# Tuning a nanobody against YhbY

The target is the ribosome assembly RNA-binding protein YhbY from Eubacteriales.

Target sequence: MITTKQRAYLRGLGNALDPVAQIGKEGLTENALTGINLLLEARELVKIKVLKNCDEDTKTLANEIAARLGADIVQVIGYICILYKKSTRKDFKHIQLP

Starting nanobody, numbered sequentially along the chain: QVQLVESGGGSVQAGGSLRLSCAASGNISSDDVMGWFRQAPGKEREGVAALYVRNGLKYYADSVKGRFTVSLDNAKNTVYLQMNSLKPEDTALYYCAAWTIDRVTVRFLKFSPDYWGQGTQVTVSA

A model of the two together, with the target as the first chain:
């Protein structure tokens, strides 16, 4: 679990990100979860947009994704959530956390 | 450079099983995703199953989930597709594919892989 200082740092990085994933009417399917897992492995920090046609609360979805993937929630604002997970890729240039 | 060679296609009656193999020549990176696509006559090519090499994370199209299993034998550089409870609608040309994880999007089976095999035919008769 990341510290409060680390979360603030990641939030600053995350503000500039474009959403790379969307969750819509079908909610958090296993395919969506797998896709987010691979995005975290590829990038470590991802921004997800929850579409208005999704019936589930954005914070609830963020908590579920984080719990199932072993990721940290960086930010939830409106229909946007930002997640972090350290990549297991060999020779990957990791985000340097304070 | 990676070459992908599929085998194991054939004809089977509904309810039967087939196992497809895809041998990769060259080095598979642990950062690669390998998987299977299929194209039925008159239809668009669709993703079937995929596997992330590093940790074995698997993805399946809804139409095959519970019936198909993707797996990897790292020692042989071979990905498999075990197809059980086959239906006539599974009839298609099946392609092995590979791509780097850097190209992955949330629509995992909706993007173009970097490498393709030549395909192997699967025919399921009623």
């Amino acid at each position: 679990m990341i510290t409060t200082k680390q979360r603030a740092y990641l939030r600053g990085l995350g503000n500039a990100l474009d959403p790379v994933a969307q969750i819509g009417k079908e909610g958090l399917t296993e395919n969506a979860l797998t896709g987010i897992n691979l995005l975290l492995e590829a990038r470590e920090l991802v921004k997800i947009k929850v579409l208005k046609n999704c019936d589930e609360d954005t914070k609830t979805l963020a908590n579920e994704i984080a719990a199932r993937l072993g990721a940290d929630i960086v930010q939830v604002i409106g229909y946007i959530c930002i997640l972090y997970k350290k990549s297991t890729r060999k020779d990957f240039k990791h985000i340097q956390l304070p | 450079q990676v070459q992908l060679v599929e085998s194991g296609g054939g004809s089977v009656q509904a309810g039967g099983s087939l196992r497809l193999s895809c041998a990769a020549s060259g080095n598979i990176s642990s950062d690669d995703v390998m998987g299977w696509f299929r194209q039925a006559p008159g239809k668009e090519r669709e993703g079937v199953a995929a596997l992330y090499v590093r940790n074995g994370l698997k993805y399946y199209a809804d139409s095959v989930k519970g019936r198909f299993t993707v797996s990897l034998d790292n020692a042989k550089n071979t990905v498999y597709l075990q197809m059980n409870s086959l239906k006539p609608e599974d009839t298609a040309l099946y392609y092995c594919a590979a791509w780097t994880i850097d190209r992955v999007t949330v629509r995992f089976l909706k993007f173009s892989p970097d490498y393709w095999g030549q395909g192997t035919q699967v025919t399921v008769s009623a």

All structures and outcomes here come from computation, and none has been measured.

## CDR3 and the helix around target L38

The first mutant combines I101G and F108Y in the binder's CDR3. I101 lies against target L38, E41, A42 and R89, and F108 also touches target L38. The pair appears highly detrimental to predicted binding. No reliable bound structure emerges. Glycine removes a side chain bridging the target's helix and loop, a plausible cause, though the tyrosine may contribute.

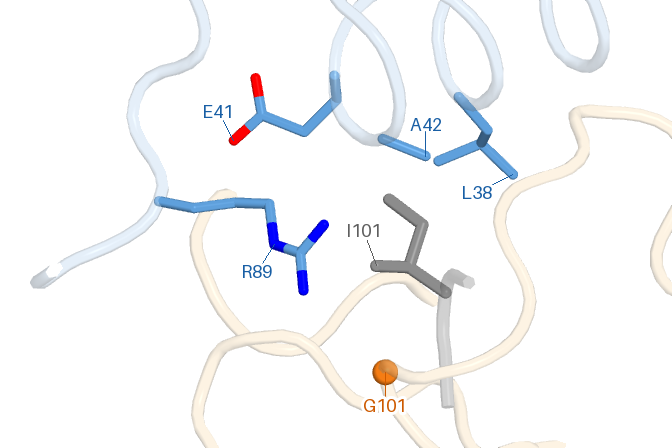
I101G laid onto the earlier pose near target L38, E41, A42 and R89, with the old side chain gray, the new one orange and target residues blue. These views use one predicted model apiece and draw its polar contacts as dashes; the text goes by what most predictions agree on, which may be fewer bonds.

T105F replaces a CDR3 threonine that only grazes target L39. With this change, predicted affinity falls steeply. The binder no longer has a convincing placement, so perhaps a ring does not fit here, or the loop needs threonine to hold its shape.

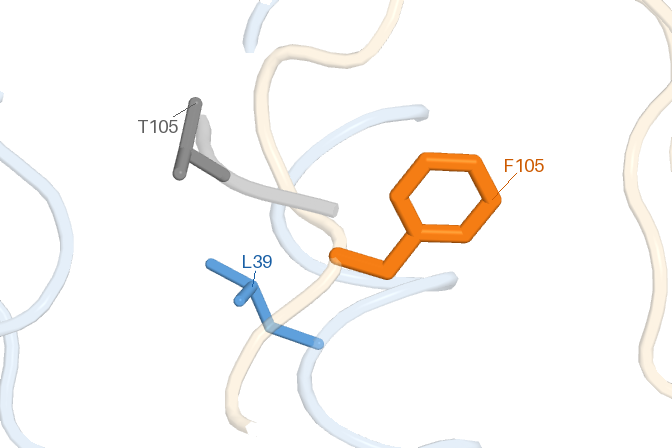
T105F laid onto the earlier pose beside target L39.

## CDR2 and the loop around target R89

R54W comes with V104F. In CDR2, R54 runs along target T88, R89 and K90 and hydrogen-bonds to the T88 backbone, while V104 in CDR3 touches target L38. This binder is predicted to fall far short of the incumbent, the best design so far. Its binding mode is uncertain. Losing arginine's flexible, polar reach could be responsible, as could crowding at 104.

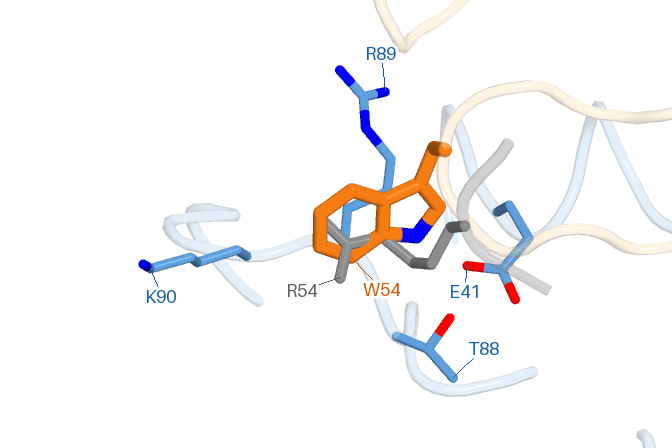
R54W with target E41, T88, R89 and K90.

R54Y changes the same arginine, this time alongside K58L, where the CDR2 lysine just brushes target T34. The predicted effect is strongly affinity-reducing. Again there is no dependable complex. Two aromatic replacements hint that 54 dislikes rings, but neither is tested alone.

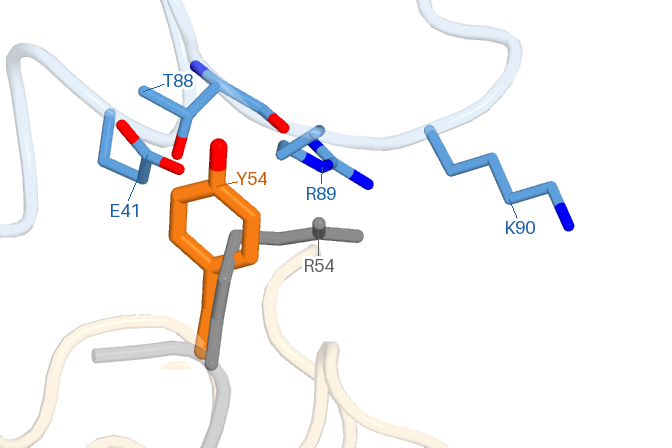
R54Y laid onto the earlier pose near target E41, T88, R89 and K90.

## The target's strand and neighboring helix

V106F enlarges a CDR3 valine whose only partner is target A21. It appears beneficial to modelled binding and becomes the incumbent. The ring reaches A21 and Q22 on the target's strand and A32, G35, I36 and L39 on its helix. It probably fills a largely nonpolar groove between them, where small alanines and a glycine leave room.

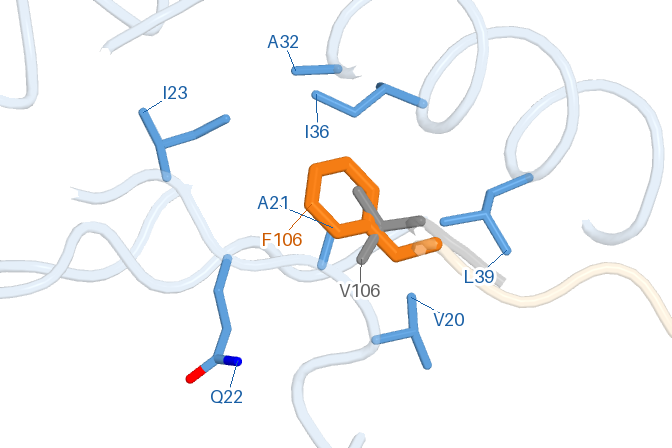
V106F among target V20, A21, Q22, I23, A32, I36 and L39.

Next, F106W enlarges that ring, and Y52W replaces a CDR2 tyrosine that rests on target L38 and E41 and hydrogen-bonds to the latter. Computed affinity drops sharply. W52 keeps both neighbors but loses the hydrogen bond, and W106 loses target G35, I36 and L39. Elsewhere, binder R54 leaves target T88 and binder I101 leaves target L38, suggesting that the added bulk disturbs how the whole nanobody sits.

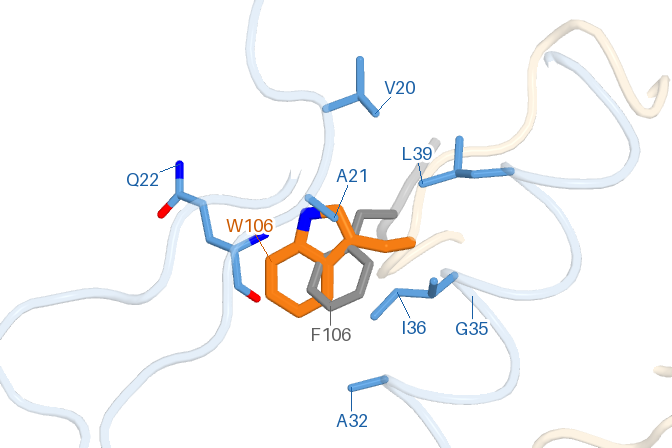
F106W with target V20, A21, Q22, A32, G35, I36 and L39.

Y59H and T105S alter a CDR2 tyrosine lying against target N31 and T34 and the threonine at the edge of target L39. The binder bearing them is predicted to underperform the incumbent badly. It cannot be placed with confidence. Both changes look mild, but histidine offers less packing surface and serine restrains a loop less, and either could matter.

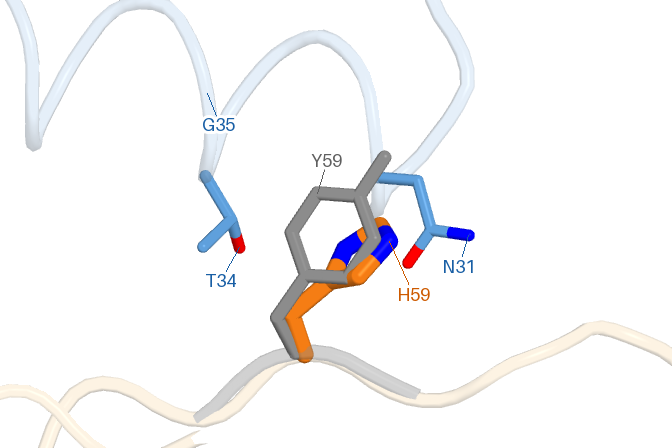
Y59H laid onto the earlier pose near target N31, T34 and G35.

## In and beside the CDR2 and CDR3 contacts

V53I in CDR2 and R107N in CDR3 change residues with no consistent target contact. The pair is predicted to enhance affinity, and both are carried forward. Neither new residue engages the target, and binder R54 even loses target K90, so the contacts do not explain the gain. An effect on loop shape is possible.

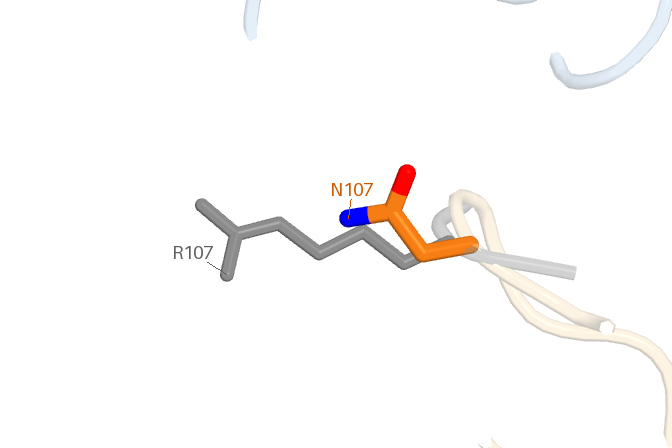
R107N, with no target residue close enough to draw.

F106W now comes alone, replacing the phenylalanine between the target's strand and helix. It appears detrimental to predicted binding. Tryptophan adds contact with target I23 and a hydrogen bond to the target Q22 backbone, but gives up target L39. A new hydrogen bond apparently need not make up for a poorer shape match.

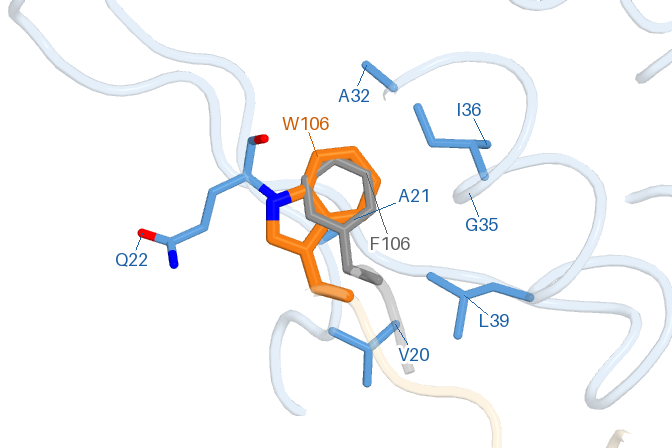
F106W beside target V20, A21, Q22, A32, G35, I36 and L39.

L57F changes a CDR2 leucine touching target N37 and L38, while F106T replaces the ring in the groove. Where both are made, expected affinity plunges. No trustworthy structure results. A small, polar threonine is unlikely to fill the groove, though the extra bulk at 57 may also hurt.

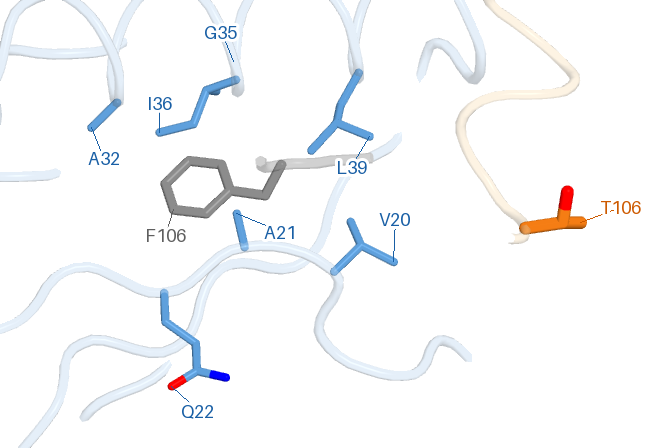
F106T laid onto the earlier pose among target V20, A21, Q22, A32, G35, I36 and L39.

## Along the target helix to the loop

L57A and Y59M both face the target helix, where the leucine meets N37 and L38 and the tyrosine meets N31 and T34. This mutant trails the incumbent in predicted binding. A57 touches only target T34, while M59 keeps the tyrosine's partners. Binder V104 gains target L39 and A42, but target E41 loses its hydrogen bond from Y52 and its packing with I101, and the salt bridge from binder D102 to target R89 breaks. The nanobody seems to shift at the expense of its polar anchors.

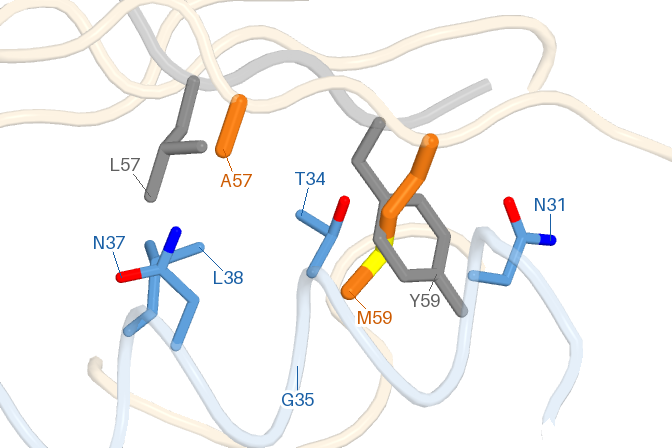
Y59M and L57A with target N31, T34, G35, N37 and L38.

Y52E replaces the tyrosine bonded to target E41, and F106G replaces the groove's phenylalanine. The prediction is a large loss of affinity. The complex is too uncertain to read, but a carboxylate beside target E41 should be repelled, and glycine would leave the groove empty.

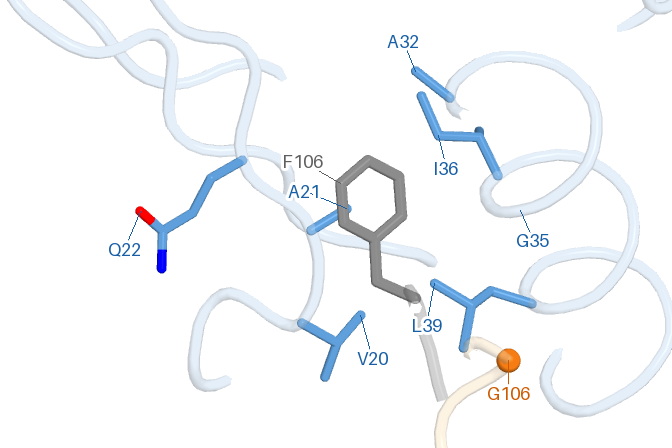
F106G laid onto the earlier pose near target V20, A21, Q22, A32, G35, I36 and L39.

I101G returns by itself, with the isoleucine now resting on target E41 and R89. It appears severely detrimental to computed binding. As in the first mutant, no credible complex forms, so this change is enough without F108Y. Isoleucine likely covers the aliphatic stems of those charged residues and keeps CDR3 stiffer than glycine can.

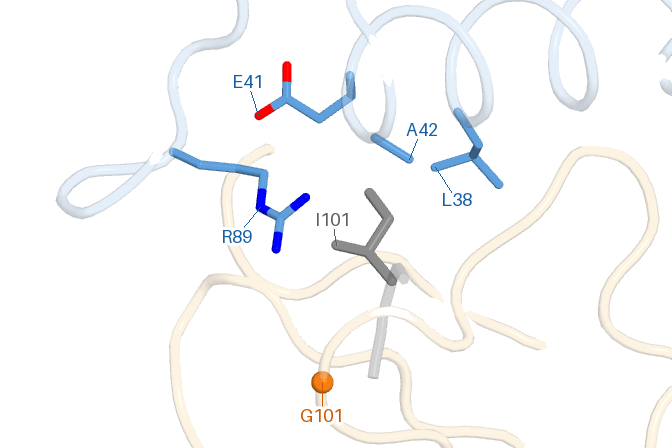
I101G laid onto the earlier pose beside target L38, E41, A42 and R89.

R54Q and K58Q neutralize two CDR2 charges. At this point R54 lies against target T88 and R89, and the K58 backbone hydrogen-bonds to target T34. Predicted affinity falls a long way, and the binder's position becomes unclear. Glutamine could still make a backbone bond, and every mutant lacking R54 has fared badly, so I suspect the arginine, although its loss is never isolated.

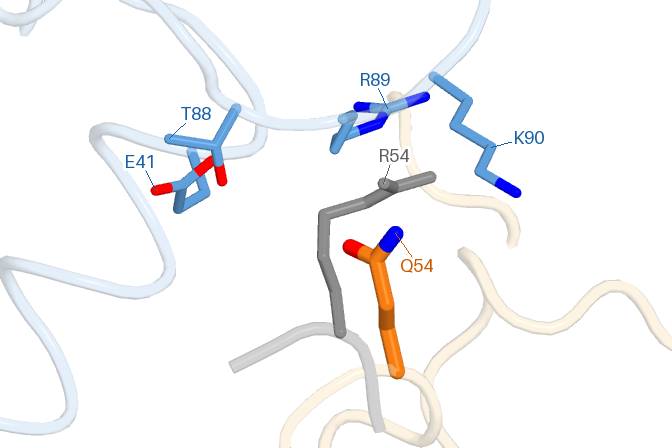
R54Q near target E41, T88, R89 and K90.

## CDR3 at the groove, and residues behind the interface

F106L puts an aliphatic side chain where the ring spans the target's strand and helix. The binder bearing it is predicted to underperform the incumbent. Leucine retains target A21, A32 and G35 but misses Q22, I36 and L39. Hydrophobicity alone seems insufficient without the ring's reach and flat shape.

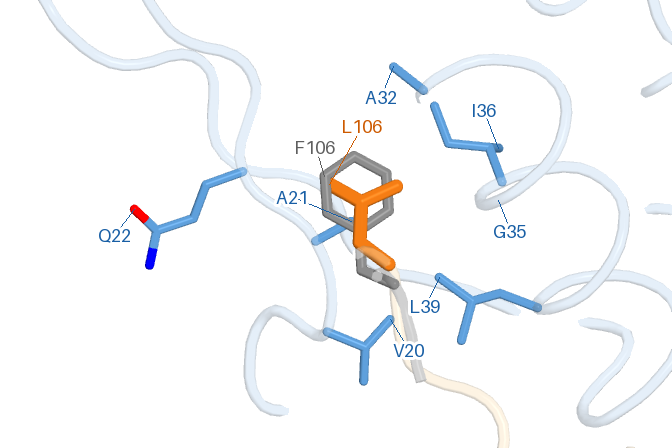
F106L among target V20, A21, Q22, A32, G35, I36 and L39.

D32Y in the binder's CDR1 is paired with F111V in CDR3, and neither original residue holds a lasting contact with the target. The pair is computed to be affinity-enhancing and joins the incumbent. The replacements make no lasting contact either, leaving the gain unexplained and the credit undivided.

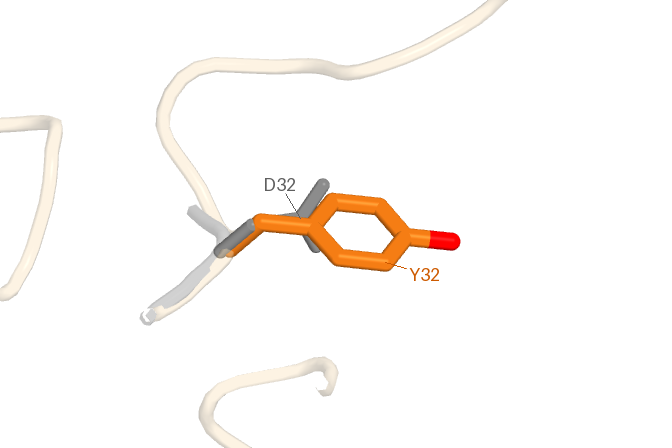
Binder D32Y, with no target residue near enough to show.

F106G, now alone, removes the side chain that stretches from target A21 to L39. It appears detrimental to modelled binding. Glycine only skims target V20 and L39, consistent with a vacated groove. The loss is smaller than when Y52E accompanied it, which casts suspicion on that glutamate, though the incumbent has also changed since then.

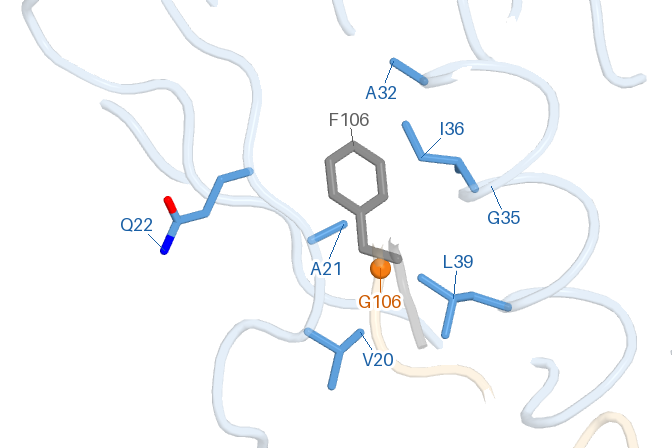
F106G with target V20, A21, Q22, A32, G35, I36 and L39.

F108I swaps the CDR3 ring that leans on target L38 for a branched side chain. Predicted affinity climbs, and the change is kept. I108 holds target L38 and adds G35, while the binder's K58 backbone regains its hydrogen bond to target T34. The more compact residue may let the nanobody settle closer to the helix.

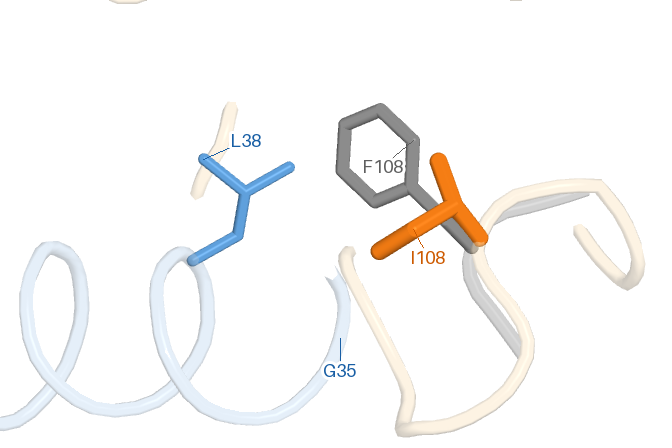
F108I beside target G35 and L38.

F106V and I108F restore the starting residues in place of the groove's ring and the isoleucine on target G35 and L38. This binder is predicted to do far worse than the incumbent. V106 reaches only target A21, F108 finds no stable partner, and the K58 bond to target T34 disappears. Binder V104 picks up target L39, apparently too little to offset the lost packing.

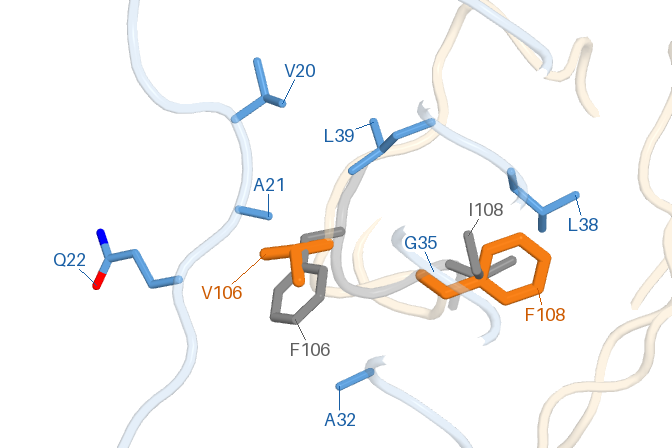
F106V and I108F with target V20, A21, Q22, A32, G35, L38 and L39.

## The whole interface

The best design carries D32Y, V53I, V106F, R107N, F108I and F111V. It is predicted to bind far better than the starting nanobody, and its interface is modelled with confidence.

Final sequence: QVQLVESGGGSVQAGGSLRLSCAASGNISSDYVMGWFRQAPGKEREGVAALYIRNGLKYYADSVKGRFTVSLDNAKNTVYLQMNSLKPEDTALYYCAAWTIDRVTFNILKVSPDYWGQGTQVTVSA

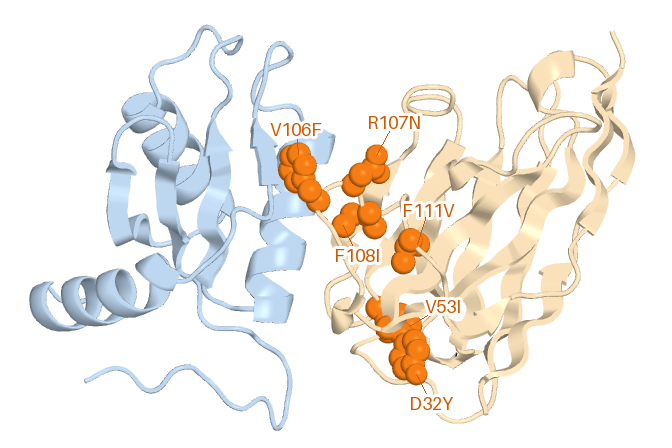
The final complex, with the target pale blue, the binder pale orange and side chains that differ from the start as orange spheres.

The predictions favor a binder that matches the shape of the target's nonpolar patch. Phenylalanine at binder position 106 fills the groove between strand and helix better than valine, leucine, glycine or tryptophan. Beside it, isoleucine at 108 suits target G35 and L38 better than phenylalanine, and V104 also covers target L38. Position 101 needs a side chain such as isoleucine to bridge target E41 and R89.

Around this core, the favored design keeps its polar anchors. Binder Y52 hydrogen-bonds to target E41, binder D31 and D102 form salt bridges with target R89, and the backbones of binder K58 and Y60 bond to target T34 and N31. Binder R54, L57 and Y59 line the target's loop and helix and look worth keeping, though the evidence for them, as for Y52, comes from paired changes.

The predictions argue against glycine at 101 or 106, phenylalanine at 105 and, less certainly, an acid facing target E41. They leave room for gains at loop positions that make no steady contact with the target.